# Editing a minibinder against a PBP family phospholipid-binding protein

Target, a phospholipid-binding protein of the PBP family: MKVVALILTLLLTLYSSTKEHAMQLLSPAFENGKLIPVKYTCDGEDISIPLIFQNVPSEAKSIAIIMDDPDAPMGVFVHWVIYDIPTNLQGLPEGVPNYPELEYGIKQGRNDFGKIGYGGPCPPNGAHRYFIKAYALSKVLGVQPGLTKQELLELIKPYIIDEAVLMGIYER

Starting minibinder: MSEEAKKNFELMLKMFKPAMERRGGKLDEETREIYMKMMLVFFEQNGGDDEELKEEFMKLLEKLK

Folding the sequences together gives this model.
């Protein structure tokens, strides 16, 4: 076997392996980069967005999610913090109740409305981008509810094994 | 579908119930379609559907109509 053929084979194997393990975050309600339906916003029912997790690493023990708006006038505005999500759920339904603790050990944190759980897009002017970021973690955190985005990120940093982003747009 | 996949499906259903009950136990057509899409994706990720579990899920959605 020529050395060049061996190197190409190794490169193709590595490329294929990496591509097959990329986690994805989707919503059945809108496509990435598209408008968030009014149902999930302050102009509608103001309930959480339904989410689907794909290609979650088999080593992952939990998922954490943060939704925020970097386009807000006073800096990044946090809409949703939720963590200790079991990986075998494979998604979240819409309208997750705004309780500090949910079934199966799921916890919700404090958003920048000053409340626990989800608060929908409510941009004061113009179109804003809303980023929903999922983190696959190598452990279950097992901490109390009520973490802020900053507290959660500092806690999970050593345990992140994959990430995925879903972005939606909303304009009033 | 595998025994593990059936257990995961039951877990997913139990997550849906509190969300449905928050809405007063009634779901409009758009919301039922969202839950249907999520069920279909779940079956796809778990190696295909199970007709008995699919019917059980459909009955749950109909009860909340």
């Amino acid at each position: 076997m020529k050395v060049v053929a061996l190197i190409l084979t190794l490169l193709l194997t590595l490329y294929s392996s990496t591509k097959e393990h990329a986690m994805q975050l989707l919503s059945p309600a809108f496509e990435n980069g598209k408008l968030i339906p009014v149902k999930y916003t302050c102009d509608g029912e103001d309930i959480s967005i339904p989410l689907i997790f794909q290609n979650v690493p088999s080593e992952a023990k939990s998922i954490a999610i943060i939704m925020d708006d970097p386009d807000a006038p006073m800096g990044v505005f946090v809409h949703w913090v939720i963590y200790d999500i079991p990986t075998n759920l494979q998604g979240l339904p819409e309208g997750v109740p705004n309780y500090p603790e949910l079934e199966y050990g799921i916890k919700q944190g404090r958003n920048d409305f000053g409340k626990i759980g989800y608060g929908g897009p409510c941009p004061p002017n113009g179109a804003h981008r809303y980023f929903i970021k999922a983190y696959a973690l190598s452990k279950v955190l097992g901490v109390q509810p009520g973490l802020t985005k900053q507290e959660l990120l500092e806690l999970i940093k050593p345990y992140i094994i994959d990430e995925a982003v879903l972005m939606g747009i909303y304009e009033r | 579908m595998s025994e593990e996949a059936k257990k995961n499906f039951e877990l997913m259903l139990k997550m849906f119930k509190p969300a449905m009950e928050r809405r007063g136990g009634k779901l409009d057509e758009e919301t039922r379609e969202i839950y249907m899409k999520m069920m279909l994706v779940f079956f796809e990720q778990n190696g295909g559907d199970d007709e008995e579990l699919k019917e059980e899920f459909m009955k749950l959605l109909e009860k909340l109509k």

All structures and binding outcomes here are computed predictions, not measurements.

## K14R/I34M/Q45Y

Q: What does K14R/I34M/Q45Y do to the binding of its parent, the starting design?

A: It greatly impairs predicted binding. In the parent, Lys14 lies against target Tyr104, Ile34 against target Pro28 and Pro50, and Gln45 against target Gln54. The mutant cannot be placed reliably, so its contacts offer no explanation. The parent stays.

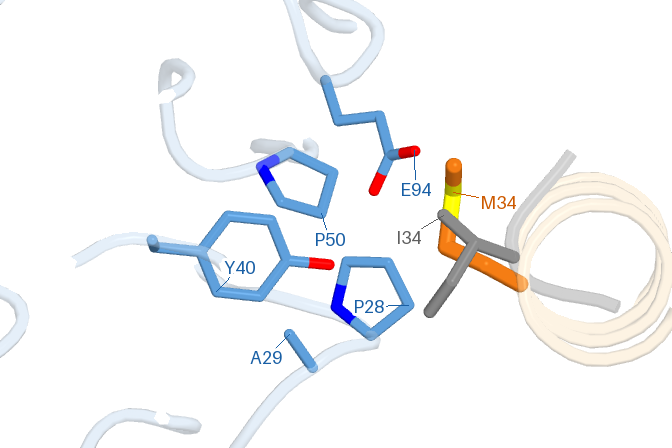
I34M near target Pro28, Ala29 and Pro50, with the old side chain gray, the new one orange and target residues blue. Dashes in these pictures mark polar contacts in a single prediction; a bond that most other predictions lack is treated as absent in the text.

## K14R/I34K/F42L/Q45E

Q: Before K14R/I34K/F42L/Q45E goes on an order sheet, does it hurt binding?

A: Yes, predicted binding suffers badly, and the edits are dropped. No dependable pose emerges. A charged lysine may suit the target's Pro28 and Pro50 poorly, but binder Phe42, which rests on target Gln90, changes too, and no edit is isolated.

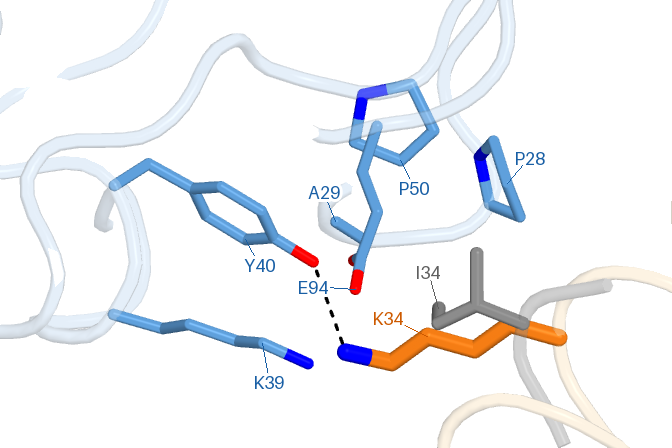
I34K near target Pro28, Lys39, Pro50 and Glu94.

## M15I/F16L/M38W

Q: Imagine a mutant differing from the parent only by M15I/F16L/M38W. How would its affinity compare?

A: Predicted affinity is far lower, so the parent stays. Binder Met15, Phe16 and Met38 all gather around target Pro93. The replacements remain hydrophobic, suggesting that shape matters here, though there is no trustworthy pose to confirm it.

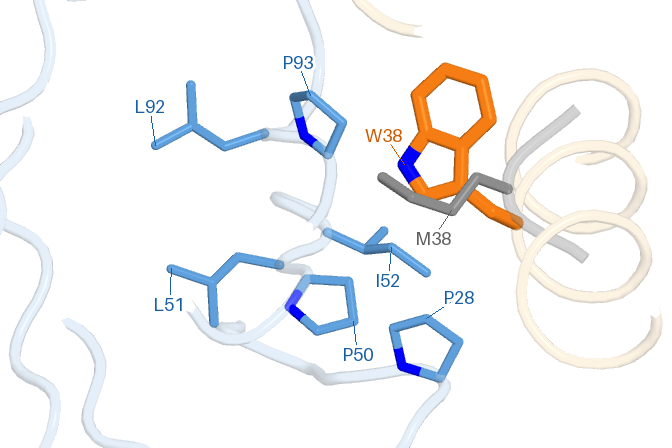
M38W near target Pro28, Ile52 and Pro93.

## R23Y

Q: For the R23Y mutant, in which direction, if any, does binding move?

A: Downward: predicted binding deteriorates, and Arg23 is retained. This binder arginine forms salt bridges with target Glu45 and Glu94, despite the target's positive Lys39 nearby. The mutant's placement is uncertain, but neutral tyrosine cannot make salt bridges, which probably explains the loss.

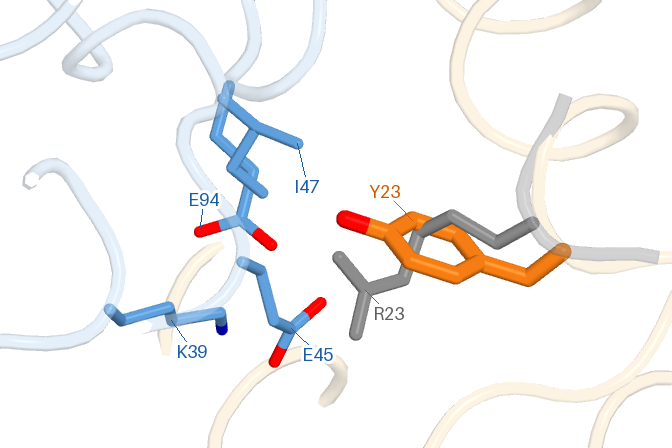
R23Y laid onto the parent's pose, near target Lys39, Glu45, Ile47 and Glu94.

## N8L/R23Y/I34Y/F42Q

Q: Is N8L/R23Y/I34Y/F42Q affinity-enhancing, affinity-reducing or affinity-neutral?

A: Strongly affinity-reducing in the prediction, and it is discarded. Besides repeating R23Y, it removes the binder's Asn8 amide, which hydrogen-bonds to target Asn88. The larger drop suggests that the additional edits do further harm, but no reliable pose shows how.

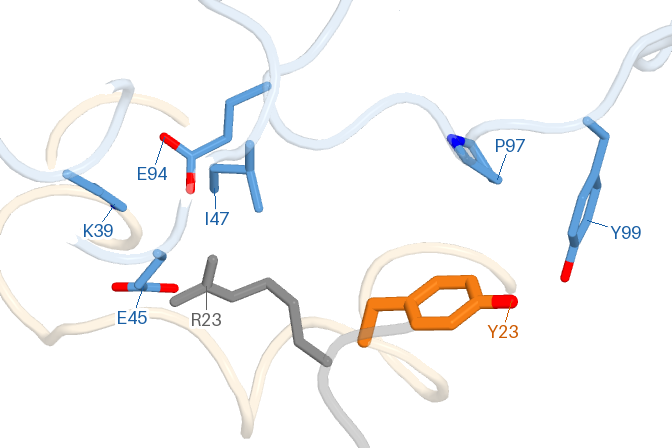
R23Y laid onto the parent's pose, near target Glu45, Glu94, Pro97 and Tyr99.

## M12Q

Q: Explain what M12Q does to binding.

A: It enhances predicted binding, and this mutant becomes the parent. Met12, on the binder's first helix, only grazes target Leu89. Gln12 packs against that leucine and hydrogen-bonds to the backbone of target Gln90 and Gly91. Glutamine offers similar reach with a polar tip, which appears to suit this loop's available backbone.

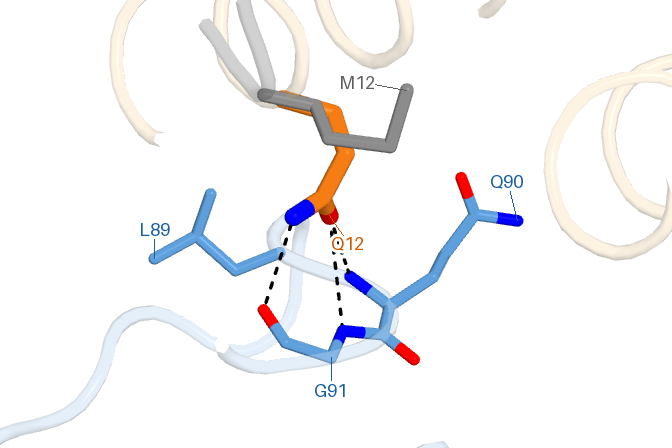
M12Q beside target Leu89, Gln90 and Gly91.

## M58E

Q: Before M58E is ordered, is there a cost to binding?

A: No, it is predicted to be essentially neutral. Position 58, on the binder's third helix, makes no lasting target contact as either residue. Binder Gln45 loses a hydrogen bond to target Gln90, apparently at little cost. The edit is not carried forward.

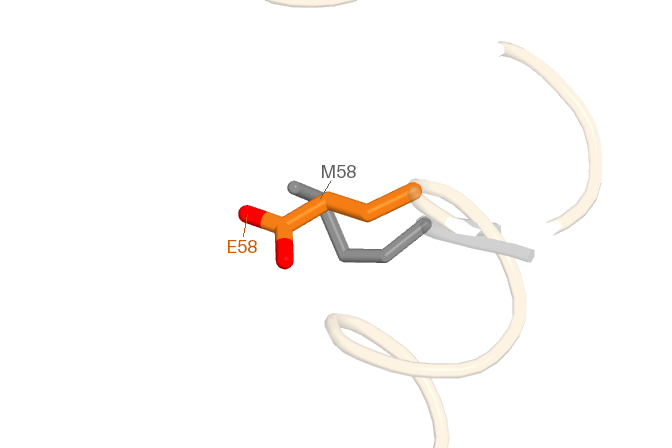
M58E, with no target residue close enough to draw.

## L11F/Q12V/M38R/Q45S

Q: Suppose the parent acquires L11F/Q12V/M38R/Q45S. How would its affinity compare?

A: Computed affinity is much lower, and the parent stays. The mutant has no credible pose. Valine cannot reproduce the side-chain hydrogen bonds of binder Gln12, and arginine brings charge to where binder Met38 meets target Pro28, Pro50 and Ile52. Either could contribute, as could the other edits.

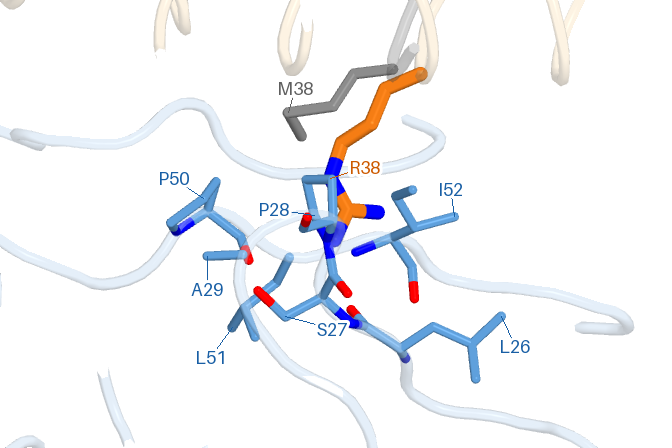
M38R laid onto the parent's pose, near target Pro28, Pro50 and Ile52.

## N8Y/V41F

Q: For N8Y/V41F, indicate the direction of any change in binding.

A: Downward: modelled binding weakens, and neither edit is kept. Binder Phe41 sits against target Ile52, which valine only brushes, but binder Tyr8 touches target Asn88 without the former hydrogen bond. Binder Gln12, Arg22 and Gln45 also lose hydrogen bonds. The added packing seemingly fails to repay these polar losses.

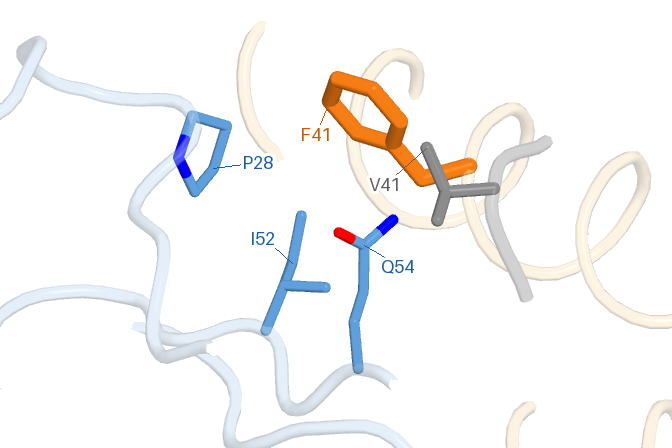
V41F near target Pro28, Ile52 and Gln54.

## L11M/F16M/R22H/T31S

Q: Categorise L11M/F16M/R22H/T31S: does it enhance, reduce or preserve affinity?

A: It enhances predicted affinity, and all four edits enter the parent. Binder Met11 keeps leucine's contacts and also reaches target Pro86. Binder Ser31 keeps the hydrogen bond to target Lys39 and adds one to Glu94. Binder Met16 and His22 stay on target Pro93 and Pro97 respectively, while giving up Leu92 and the Gly95 backbone. Methionine's flexible reach and the new hydrogen bond may outweigh those losses, but the credit cannot be divided.

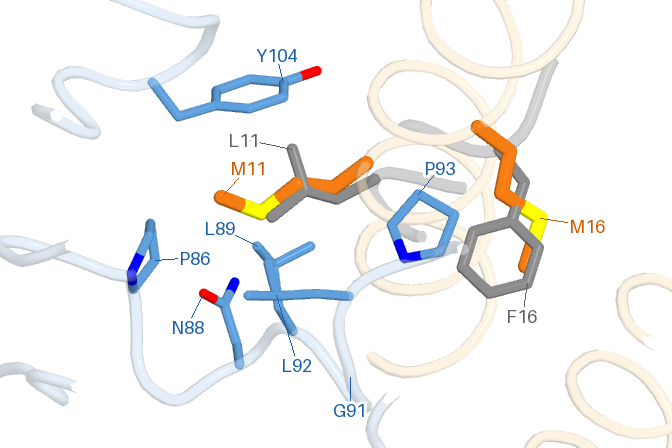
L11M/F16M near target Pro86, Leu89, Pro93 and Tyr104.

## R23V

Q: Before I put R23V on the order sheet, does it hurt binding?

A: Yes, predicted binding suffers severely, so Arg23 stays. Binder Val23 still touches target Ile47 but cannot form the salt bridges to Glu45 and Glu94. Together with R23Y, this suggests that the site needs a long, positively charged side chain and that hydrophobic contact is no substitute.

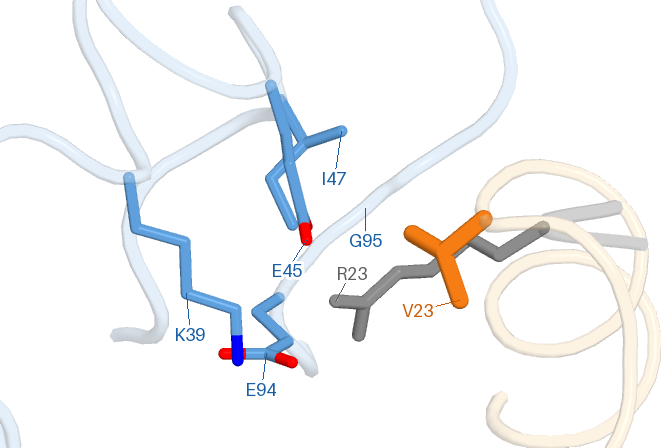
R23V near target Glu45, Ile47 and Glu94.

## N8S/Y35A/K63E

Q: Imagine the parent with only N8S/Y35A/K63E changed. How would its affinity compare?

A: Predicted affinity is higher, making this the new parent. Binder Ser8 hydrogen-bonds to the backbone of target Asn88, while binder Ala35 gives up tyrosine's contacts with target Pro93 and Glu94. Binder position 63 stays off the interface. Elsewhere, binder Lys14 gains a salt bridge to target Glu103, and binder Met15 regains target Pro93. Smaller side chains may let the first helix settle better, though no edit is tested alone.

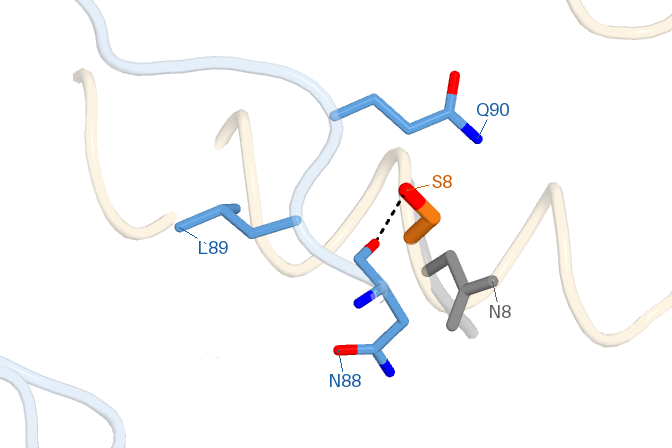
N8S beside target Asn88, Leu89 and Gln90.

## M15L

Q: For the M15L mutant, which way does binding shift, if at all?

A: Downward: predicted binding declines, and Met15 is kept. Binder Leu15 holds on to target Leu89, Pro93 and Ile106 but misses Glu103 and Tyr104, and binder Lys14 loses its salt bridge. Methionine's longer, unbranched chain probably spans this patch better.

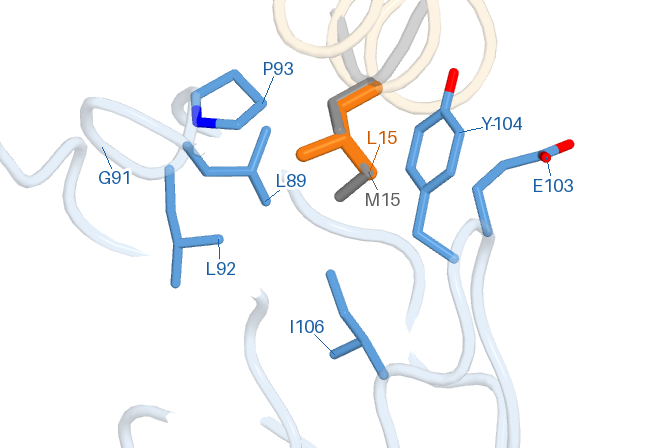
M15L among target Leu89, Pro93, Glu103, Tyr104 and Ile106.

## Q12S

Q: Categorise Q12S: affinity-enhancing, affinity-reducing or affinity-neutral.

A: Affinity-reducing, as modelled, so Gln12 remains. Binder Ser12 only skims target Leu89 and Gln90, and the hydrogen bonds to the Gln90 and Gly91 backbone disappear. With methionine also faring worse than glutamine, the position seems to need both length and polarity.

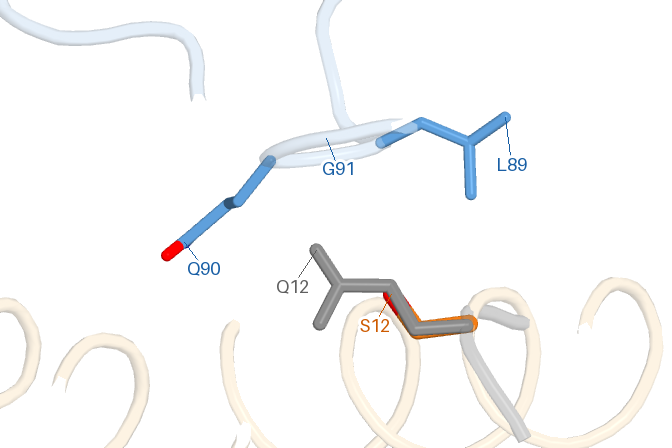
Q12S beside target Leu89, Gln90 and Gly91.

## P18A/A19K/R23N/F42Y

Q: What does P18A/A19K/R23N/F42Y do to binding?

A: It sharply impairs predicted binding and is set aside. Binder Asn23 loses arginine's hold on the target. Binder Lys19 pairs with target Glu94, but sits near the like-charged Lys39 and does not bridge to Glu45. Binder Tyr42 adds contact with target Gly91, while binder Gln12 loses target Gln90. The relocated charge seems a poor replacement for Arg23, although the other edits may contribute.

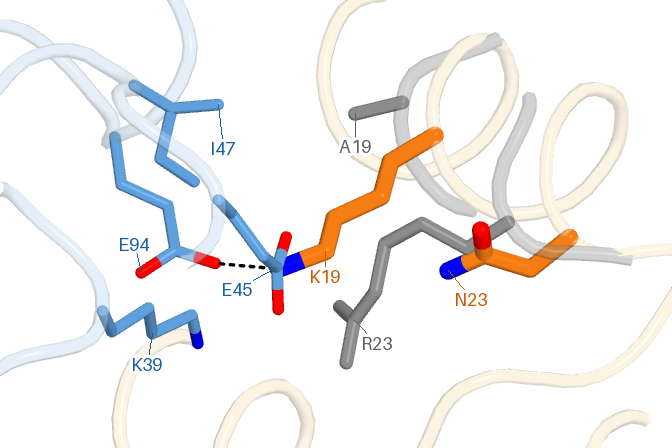
A19K/R23N, with the parent laid onto the new pose, near target Lys39, Glu45, Ile47 and Glu94.

## M11I/K14R/D28K/M38Q

Q: Before M11I/K14R/D28K/M38Q is ordered, should I expect it to hurt binding?

A: Yes, computed binding suffers greatly, and the parent stays. Binder Ile11 loses target Pro86 and Asn88, and binder Arg14 lacks lysine's salt bridge to target Glu103. Binder Gln38 gains hydrogen bonds to the backbone of target Leu51 and Leu92, and D28K removes a like-charge approach to target Glu45. These apparent gains do not rescue the mutant, perhaps because the first-helix losses matter more.

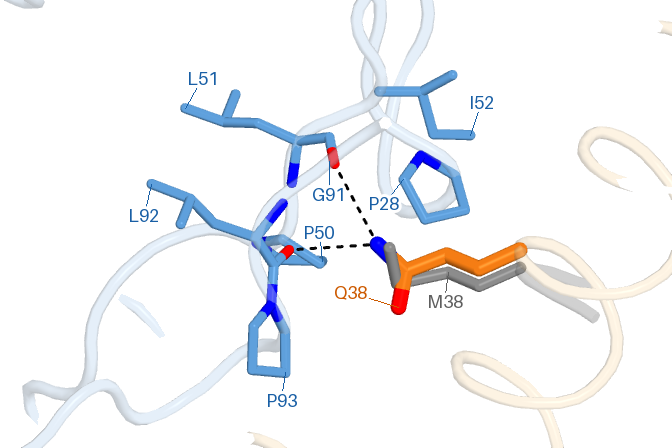
M38Q near target Pro28, Leu51, Ile52 and Leu92.

## M16L/F57I/M58E

Q: Picture a mutant differing only by M16L/F57I/M58E. How would its affinity compare with the parent's?

A: Expected affinity is far lower, and the edits are dropped. Binder Leu16 scarcely reaches target Pro93, where methionine packs, and binder Lys14 and Gln45 lose contacts too. Binder positions 57 and 58 have no stable target contact before or after. M58E alone is neutral in an earlier parent, so M16L or a disturbance of the binder's fold by F57I is a likelier cause, though the contacts cannot decide.

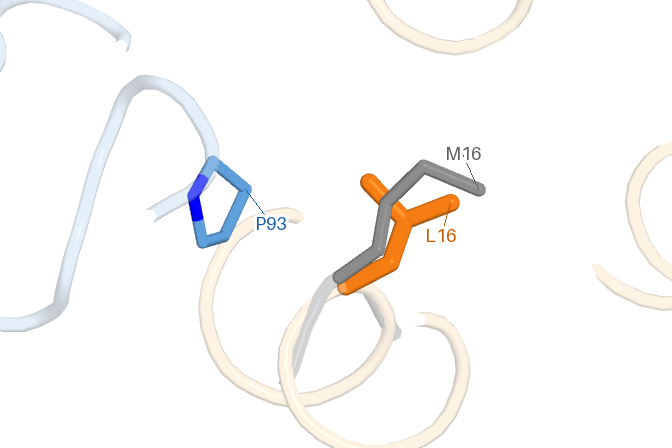
M16L beside target Pro93.

## P18I/M20A

Q: For P18I/M20A, indicate the direction of any change in binding.

A: Upward: predicted binding improves, and this mutant becomes the parent. Binder Pro18 merely brushes target Pro97, whereas Ile18 rests against Pro97 and Glu103. Binder Ala20 gives up only a marginal touch on target Glu94. Nearby, binder Ala19 settles on target Pro93, and binder His22 hydrogen-bonds to target Tyr99. Replacing proline may regularise the helix as well as add packing, but the edits are not tested separately.

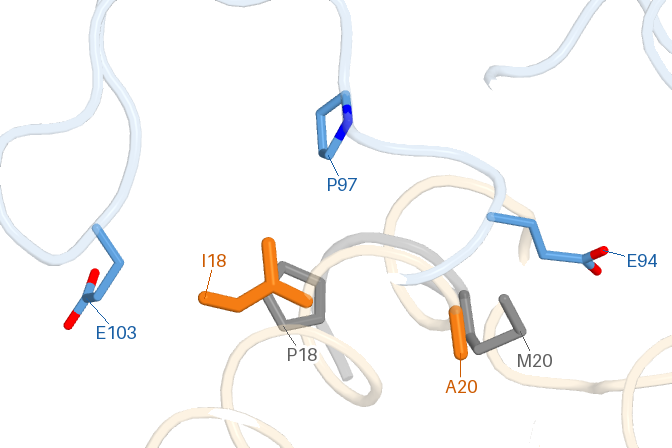
P18I/M20A near target Glu94, Pro97 and Glu103.

## I34S/N46E

Q: Is I34S/N46E affinity-enhancing, affinity-reducing or affinity-neutral?

A: Affinity-reducing in the prediction, so the parent stays. Binder Ile34 covers target Pro28, Ala29 and Pro50, whereas serine reaches only Pro28. Binder Glu46 loses asparagine's hydrogen bond to target Gln90. Both the reduced nonpolar cover and the missing bond plausibly contribute.

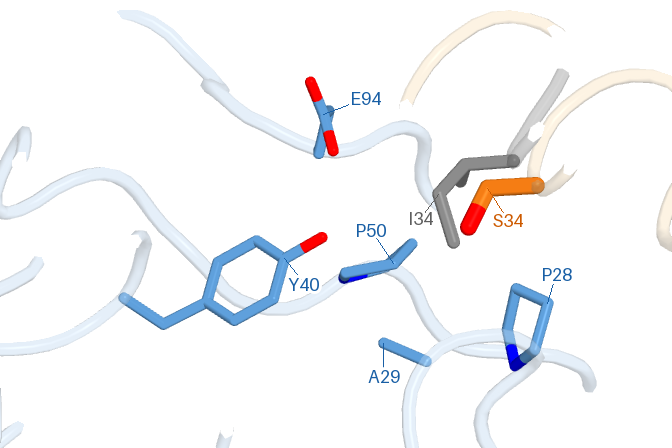
I34S near target Pro28, Ala29 and Pro50.

## The resulting design

The best design overall is the P18I/M20A mutant: MSEEAKKSFEMQLKMMKIAAEHRGGKLDEESREIAMKMMLVFFEQNGGDDEELKEEFMKLLEELK

It carries N8S/L11M/M12Q/F16M/P18I/M20A/R22H/T31S/Y35A/K63E and is predicted to bind far better than the starting design, with a confidently modelled interface.

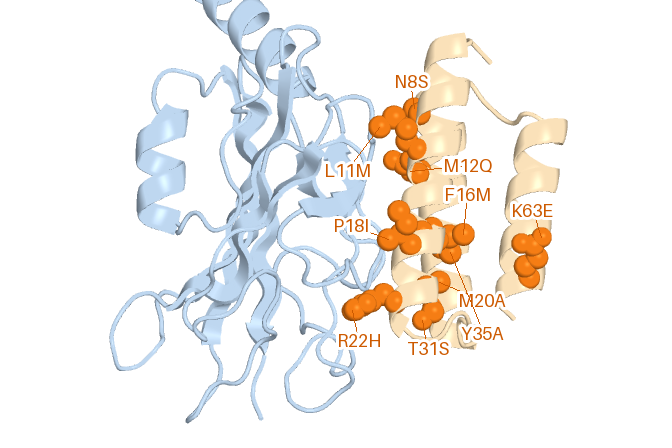
The whole final complex, with the target pale blue, the binder pale orange and side chains that differ from the start as orange spheres.

## What this target wants from a binder

On the binder's first helix, the predictions favor flexible hydrophobic side chains: Met11, Met15 and Met16 over the target patch formed by Leu89, Pro93, Tyr104 and Ile106. Binder Ile18 and His22 extend the contact to target Pro97. Single edits give the clearest support to binder Met15, to Gln12, whose amide reaches the target's Gly91 and Gln90 backbone, and to Arg23, which pairs with target Glu45 and Glu94.

On the second helix, the favored design puts nonpolar Ile34, Met38 and Val41 over the target's Pro28, Pro50 and Ile52 surface, with Phe42, Gln45 and Asn46 around target Gln90. Binder Ser8 and Ser31 supply hydrogen bonds, and binder Lys14 pairs with target Glu103. These preferences are less certain because they rest on combined edits.

The predictions argue against removing the charge at binder position 23, shortening Gln12 or branching Met15. More tentatively, they disfavor charged, polar or bulky aromatic residues at binder positions 34 and 38.